The feature that stands out at this site is an arginine on a β-strand of the target: a long, positively charged side chain beside a mostly greasy surface. A binder here has to satisfy that charge and cover the hydrophobic ground around it. The target is an anti-sigma regulatory factor (a Ser/Thr protein kinase-type domain) from Streptosporangiaceae, and the binder is a nanobody. Everything said here about binding comes from computed structure predictions, not from laboratory measurements.

Target sequence: MPSWRMSRYFLGRPASVTEARRFVTVFLGGWPIVPTAELIVSELSTNAIRHSASGRFGGRFAVSIQAEPDRVWLGVVDQGGPHVPAVMHDCAHLDEHDDESGRGLLLVSCLADSWGVSGDVAGRTVWALLKVTPTLAAPATAPVTAMLGVASCR

Starting nanobody, the first parent sequence: QVQLQESGGGVVGPGGSLRLACAFSGRTFSTYVMAWFRQTPGEERDFVAAINSDGSKTSYGDFVEGRFTITRDNAKNTVNLQMNFLKPEDTADYYCAAFVYGGEFDAHEYWGQGTQVTVSS

Predicted complex (target, then binder):
């Protein structure tokens, strides 16, 4: 396969959102999509913690990265629950519980080239796909030594 | 062709320290994200630590709890894992891995053969 996949678990606590962002930036560092990927993983991880069993005592969530020649897939796997992830289309609704998850997914829907949800009450994956454009490919097609040379590594 | 060789494993008492090393042979070490994973029999590999290509960013698994430090030396093509305050739960085979970044985003991963760490009372 011309792709790789990386996945890890995080404890279902607020501090793990920063750790999830760091995980993504370490593995995807240097790509123009990294700021977008960082925001997406932050929203998806927060939703897993706040709105699924992943946030209960002992709960966990996983972050998955699948890198392909022209795209990156990001997924957050949670431990499920009765809340079904959905995009909130009406910003006038100000409840602080289910509406928070919908606002985060609205952001994801705006940033990702596509996104979706799979799974059920026993566990769900919320995922986002980010295409690598010709501009992003230009840094990837340049010789790594020329782009990242010894002088640029500090 | 990329090859990874781990060393530094062994037997140590609780609270002890070990320093794992990973020697990278192949082209362009400075373009790789380097990582450590561990595995106990019958379980999936568990993420320990990763360090980006220039060493400016690191990530650690939750169980590390500040006890381990990943470093790299791009001049010597090595990655190290300093492991302090070891617990019996840290007993595992430890694997070095390299993830390529660059080119036409032709993603590749390479794994070492592992080095055993045993923490026994």

The arginine is target Arg8. In the starting model, four binder residues meet it: Ser59 hydrogen-bonds to it, Tyr60 does so through its backbone, Asp62 forms a salt bridge, and Phe47 packs against it. Nearby, binder Val33, Ala50 and Asn52 cover target Val26 and Phe27. In CDR3, binder Phe99 sits on target Trp4, Met6 and Phe27, while Tyr101 reaches target Leu28 and Trp31. Each step below tests one or two swaps on the current parent sequence.

### Step 1: Ala50Phe

Swapping Ala50 to Phe in CDR2 brings a large predicted loss, and the parent sequence stays. Ala50 packs on target Phe27 in the parent model. With Phe there, the model no longer settles on a reliable way of docking. The likely reason is size: a small methyl group gives way to a whole aromatic ring in a spot that is already filled.

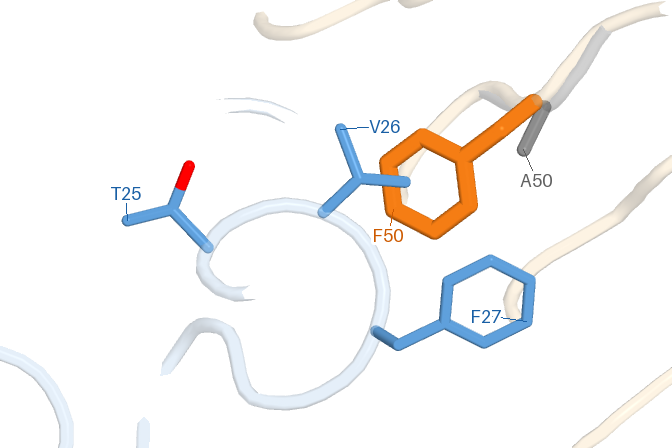
Close-up of Ala50Phe laid onto the earlier design's pose, near target Thr25, Val26 and Phe27, with the old side chain gray, the new one orange and the target blue. Only one of the repeated predictions is pictured each time, with dashes for its possible hydrogen bonds; the discussion ignores those that don't recur across predictions.

### Step 2: Ser59Lys/Glu104Val

This pair, one swap in CDR2 and one in CDR3, is a far poorer predicted binder, so the parent sequence is unchanged. Ser59 hydrogen-bonds to target Arg8, whereas Glu104 has no lasting contact to lose. The docking becomes uncertain with both swaps in place. Putting a positive lysine near a positive arginine probably hurts, but the pair doesn't show how much each swap contributes.

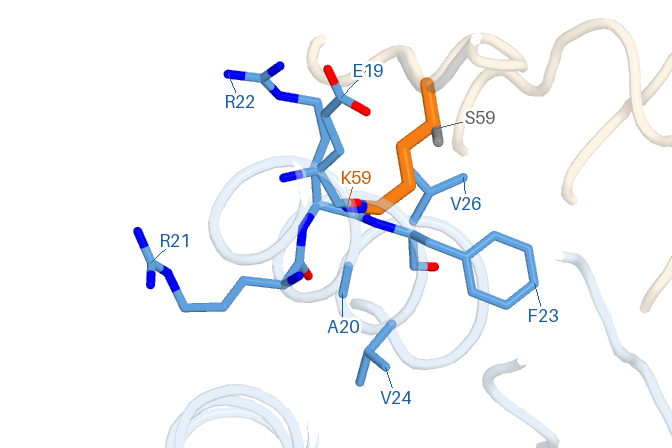
Close-up of Ser59Lys laid onto the earlier design's pose, with target Glu19, Arg22 and Val26 among the residues drawn.

### Step 3: Gly103Phe/Ala107Met

Two larger side chains in CDR3 are expected to hurt badly, and the parent sequence is kept. Gly103 makes no lasting contact, while Ala107 lies lightly against target Pro2, Ser3, Trp4 and Ala67. The model can't place the double variant with confidence. Added bulk may be the problem, though this step can't say at which position.

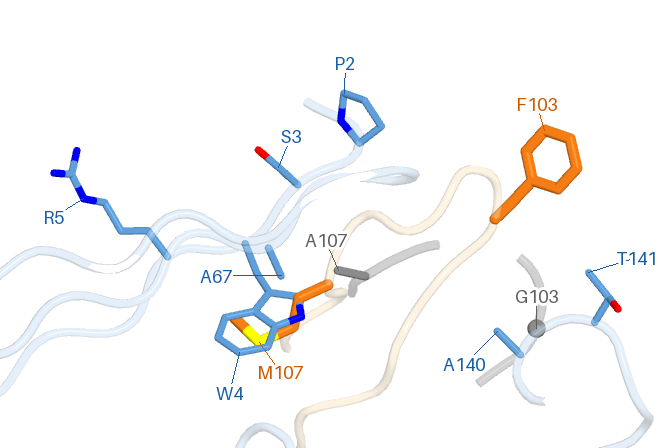
Close-up of Ala107Met and Gly103Phe laid onto the earlier design's pose, with target Pro2, Ser3, Trp4 and Ala67 among the residues drawn.

### Step 4: Phe99Lys/Tyr101Phe

Predicted affinity is much lower with this CDR3 pair, and the parent sequence stands. Phe99 packs on target Trp4, Met6 and Phe27, and Tyr101 on target Leu28 and Trp31. Neither set of contacts can be relied on in the variant's model. A charged lysine is a poor match for a hydrophobic patch, which makes Phe99Lys the likelier culprit, but the swaps aren't separated.

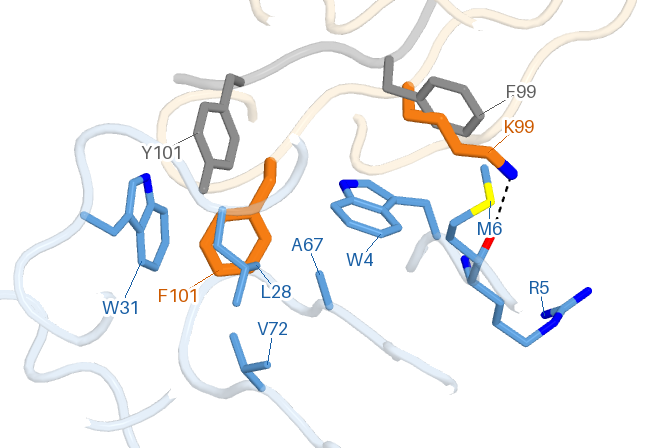
Close-up of Tyr101Phe and Phe99Lys, with target Trp4, Met6, Leu28 and Trp31 among the residues drawn.

### Step 5: Ser59Asp/Gly103Ser

Here too the predicted loss is large, and the parent sequence carries on. Ser59 gives up its place beside target Arg8 to an acid, and Gly103, which has no steady partner, becomes serine. On charge alone, aspartate near arginine looks attractive, yet no dependable docking emerges. The contacts don't explain why.

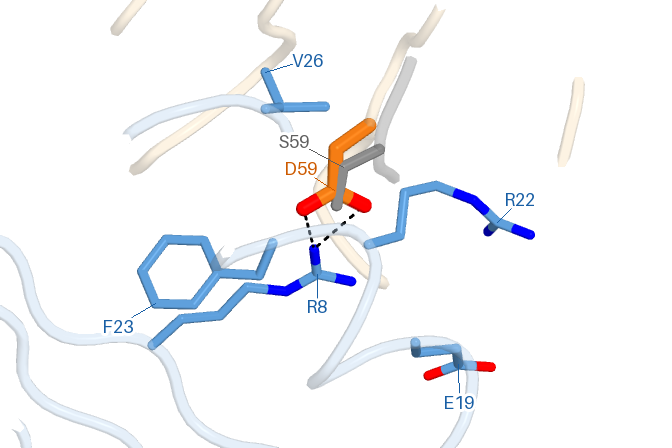
Close-up of Ser59Asp, with target Arg8, Glu19, Arg22, Phe23 and Val26 drawn.

### Step 6: Asn52Met

A single CDR2 swap, Asn52 to Met, ranks far lower than the parent sequence, which remains in place. Asn52 packs on target Val26, so a greasier side chain might seem an upgrade. Instead, the model loses its grip on the docking. Methionine is longer and lacks asparagine's polar group; either change could be responsible.

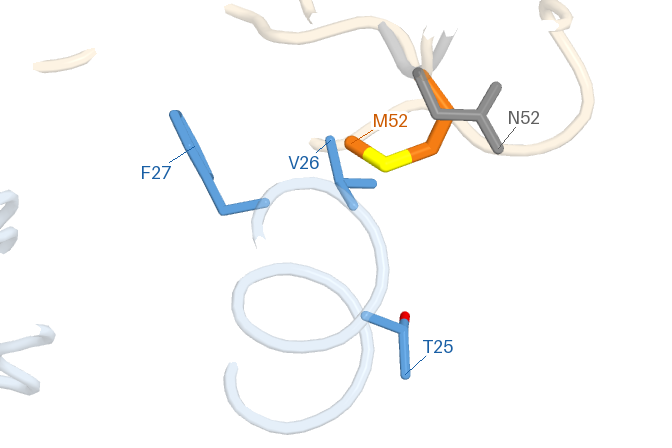
Close-up of Asn52Met laid onto the earlier design's pose, near target Thr25, Val26 and Phe27.

### Step 7: Tyr101Phe/Gly102Leu

These neighboring CDR3 swaps make a much poorer predicted binder, and the parent sequence is retained. Tyr101 packs on target Leu28 and Trp31, and Gly102 just grazes Trp31. The variant has no trustworthy docked arrangement. Tyr101Phe removes only a hydroxyl, while Gly102Leu adds a bulky side chain to a glycine, so the leucine may matter more; that remains a guess.

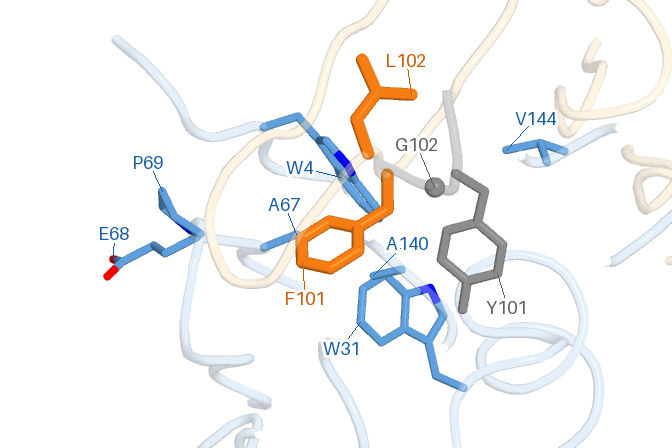
Close-up of Tyr101Phe and Gly102Leu laid onto the earlier design's pose, with target Trp4, Trp31, Ala67 and Pro69 among the residues drawn.

### Step 8: Ile51Tyr/Gly103His

Changing Ile51 in CDR2 together with Gly103 in CDR3 is expected to hurt a great deal, so the parent sequence is not replaced. Ile51 makes only light contact with target Val26, and Gly103 has no steady contact. With so little at stake on the target side, the contacts don't account for the size of the drop.

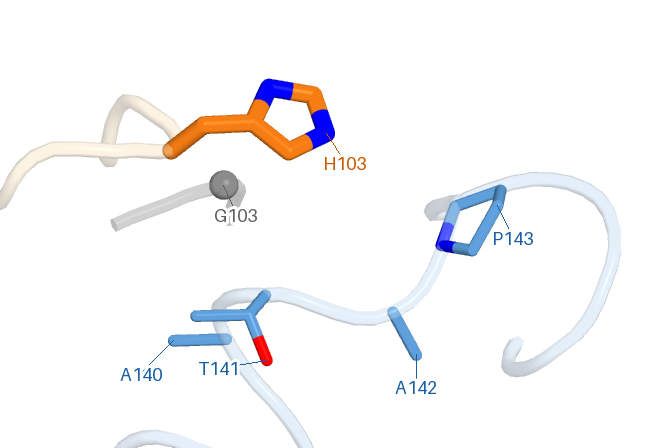
Close-up of Gly103His laid onto the earlier design's pose, near target Ala140, Thr141, Ala142 and Pro143.

### Step 9: Ser59Asp/Ala107Leu

This combination also takes a large predicted loss, leaving the parent sequence as it was. Ser59 is the hydrogen-bonding partner of target Arg8; Ala107 lies lightly on target Pro2, Ser3, Trp4 and Ala67. Neither interaction is modeled reliably after the swaps. Leucine may be too large for the space alanine occupies, but aspartate could equally be to blame.

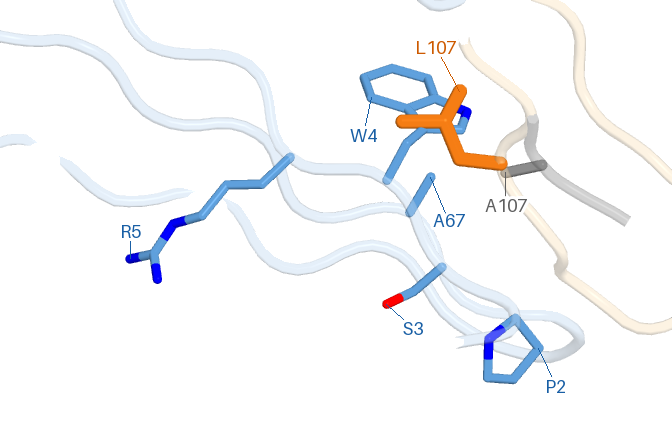
Close-up of Ala107Leu laid onto the earlier design's pose, near target Pro2, Ser3, Trp4, Arg5 and Ala67.

### Step 10: Gly103Phe

On its own, Gly103Phe is level with the parent sequence in predicted affinity, and it isn't carried forward. Glycine has no steady contact here, while the new phenylalanine packs on target Pro69 and Pro134. That extra hydrophobic contact seems to buy nothing overall. The result also sheds light on step 3: since Gly103Phe is tolerated alone, the loss there more likely comes from Ala107Met, or from the two together.

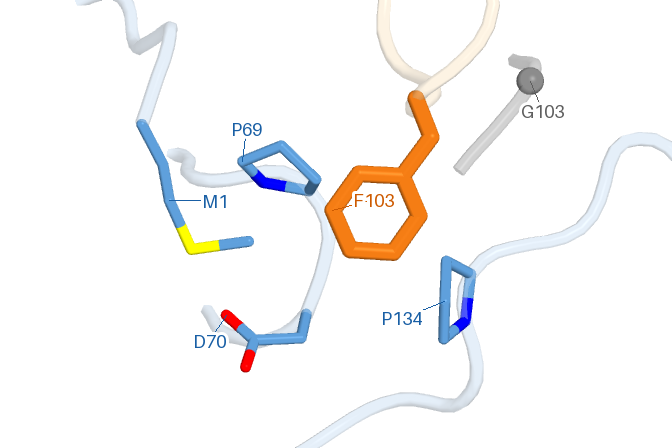
Close-up of Gly103Phe with the old binder laid onto the new pose, near target Met1, Pro69, Asp70 and Pro134.

### Step 11: Ser59Ala

Trimming Ser59 to alanine produces a large predicted loss, and the parent sequence holds. This swap stands alone, so the drop belongs to position 59. Serine hydrogen-bonds to target Arg8; alanine is almost the same size but can't do so through its side chain, and the docking is no longer dependable. The missing hydroxyl is the natural suspect.

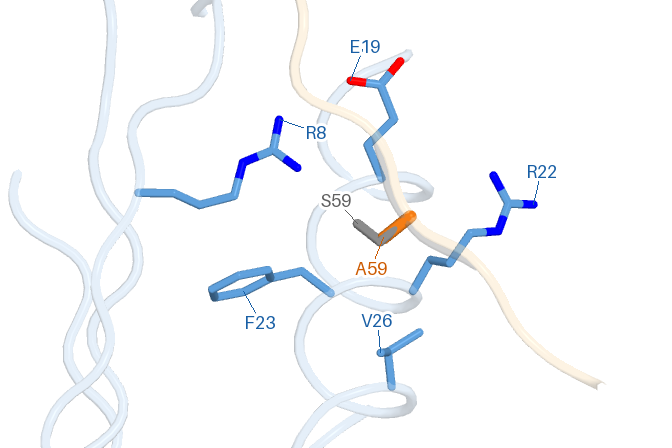
Close-up of Ser59Ala laid onto the earlier design's pose, near target Arg8, Glu19, Arg22, Phe23 and Val26.

### Step 12: Lys57Tyr/Ala107Leu

With Lys57 in CDR2 and Ala107 in CDR3 both swapped, the design ranks far lower, and the parent sequence stays. Lys57 lightly touches target Thr25 and Val26; Ala107 does the same with target Pro2, Ser3, Trp4 and Ala67. The docking can't be modeled with confidence. Ala107Leu also appears in the loss at step 9, so bulk at 107 is a reasonable suspect, though Lys57Tyr isn't cleared.

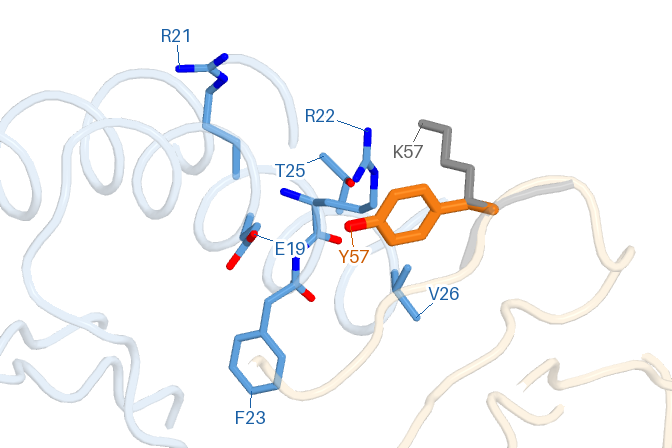
Close-up of Lys57Tyr laid onto the earlier design's pose, with target Arg22, Thr25 and Val26 among the residues drawn.

### Step 13: Phe105Gly/His108Tyr

This CDR3 pair gives a large predicted gain and becomes the new parent sequence. Phe105 has no steady contact before the swap, and Gly105 only brushes target Pro2 and Pro69. His108 touches target Trp4 lightly; Tyr108 packs on target Pro2. Ala107, unchanged between them, gains a backbone-to-backbone hydrogen bond with target Ser3. An aromatic ring against a proline is a sensible match, but the two swaps arrive together and neither can claim the gain.

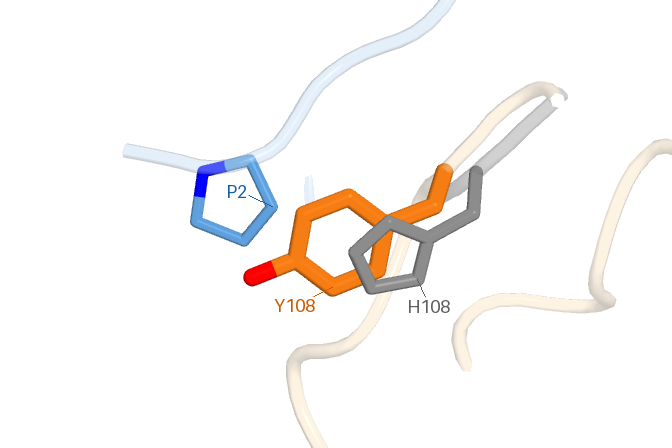
Close-up of His108Tyr beside target Pro2.

### Step 14: Glu109Asp

Shortening Glu109 to aspartate is a predicted loss, so the parent sequence, now with Gly105 and Tyr108, is kept. Glu109 packs on target Trp4, and its side chain hydrogen-bonds to the backbone of target Arg5. Asp109 still packs on Trp4 but loses the hydrogen bond. The charge is the same, so the shorter reach is the probable cause.

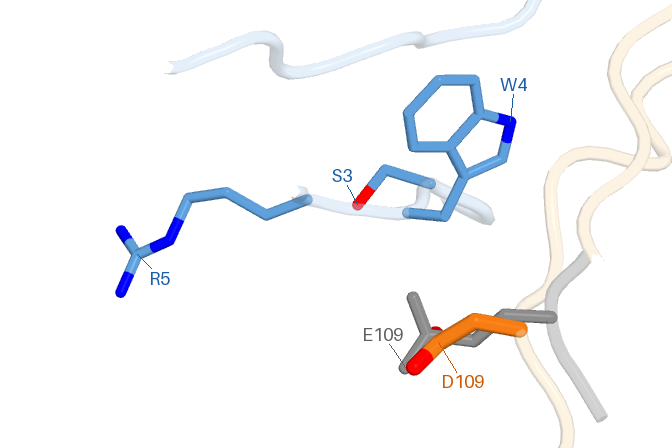
Close-up of Glu109Asp near target Ser3, Trp4 and Arg5.

### Step 15: Val33Gly/Gly103Asn

Swapping Val33 in CDR1 and Gly103 in CDR3 makes a poorer predicted binder, and the parent sequence is unchanged. Val33 packs on target Phe27, and Gly33 has no lasting contact. Gly103 goes from a light touch on target Pro134 to nothing steady. Binder Asn52 also loses its packing on target Val26, and Ala107 its packing on Ser3. Losing valine's hydrophobic side chain is the likelier cause, without being proven.

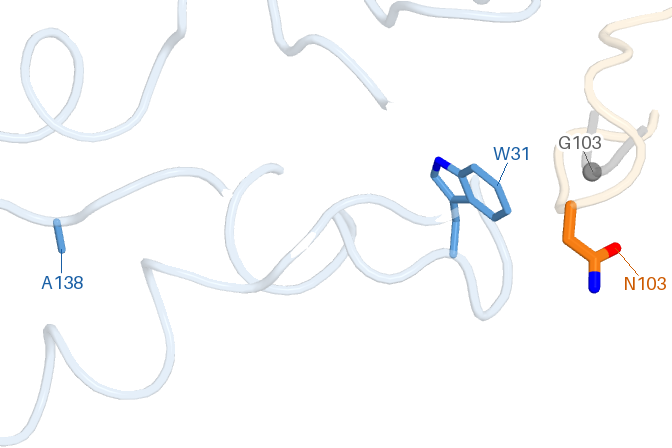
Close-up of Gly103Asn near target Trp31 and Ala138.

### Step 16: Ser59Glu

Glutamate at position 59 ranks lower than serine, and the parent sequence stays. In the current parent, Ser59 hydrogen-bonds to target Arg8 and Glu19 and packs on Arg22 and Val26. Glu59 forms a salt bridge with Arg8 and packs on it, but the other contacts go and the nanobody docks differently. One stronger charge pairing apparently doesn't repay what is lost around it.

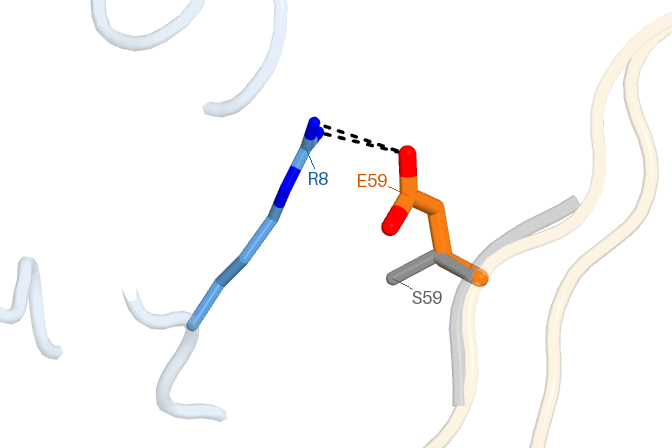
Close-up of Ser59Glu with the old binder laid onto the new pose, near target Arg8.

### Step 17: Lys57Leu

Lys57Leu is a predicted gain, and it enters the parent sequence. Lysine packs on target Thr25 alone; leucine packs on Arg22, Thr25 and Val26. Next door, the backbone of binder Thr58 gains a hydrogen bond to target Arg22, while Ser59 stops packing on Arg22. An uncharged, hydrophobic side chain probably suits this patch better than a second positive charge near Arg22.

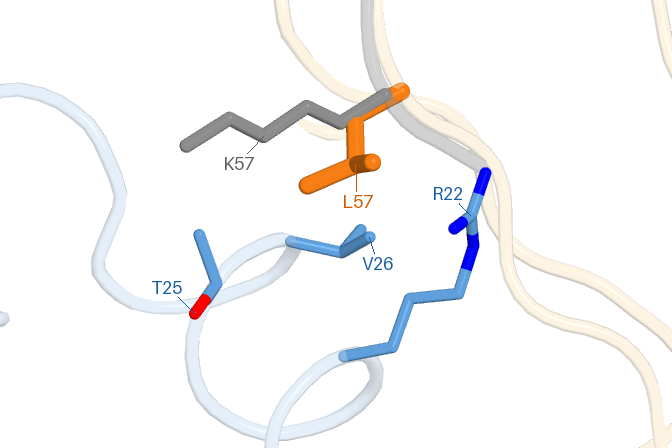
Close-up of Lys57Leu near target Arg22, Thr25 and Val26.

### The best design

The best predicted binder combines Phe105Gly, His108Tyr and Lys57Leu, and it ranks far above the starting nanobody.

Final nanobody sequence: QVQLQESGGGVVGPGGSLRLACAFSGRTFSTYVMAWFRQTPGEERDFVAAINSDGSLTSYGDFVEGRFTITRDNAKNTVNLQMNFLKPEDTADYYCAAFVYGGEGDAYEYWGQGTQVTVSS

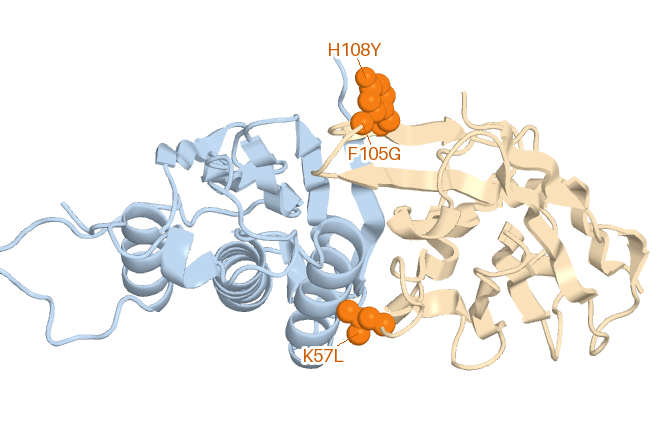
The whole final complex, with the target pale blue, the binder pale orange, and the side chains that differ from the start shown as orange spheres.

### What this target wants from a binder

Around target Arg8, the predictions favor a small, uncharged, polar side chain at position 59. Serine outranks alanine and glutamate in single swaps, and lysine and aspartate also lose, though only in pairs. Asp62 already supplies a salt bridge to Arg8, and Tyr60 adds a backbone hydrogen bond; neither was varied.

Over target Val26 and Phe27, the models favor a close fit: alanine at 50, asparagine at 52 and probably valine at 33. Leucine at 57 extends that cover toward Arg22. Avoid bulk at 50, and don't assume that a greasier residue at 52 will help.

In CDR3, aromatic residues at 99 and 101 cover the hydrophobic ground from target Trp4 to Trp31. Keeping them looks wise, although their swaps were never tested singly. Glu109 needs its full length to reach the backbone of Arg5. Ala107 is best left small, since both larger replacements sit in losing pairs. Gly105 with Tyr108 is favored as a pair, with credit undivided. Position 103 is more forgiving: phenylalanine there neither helps nor hurts, so filling that space is a low priority.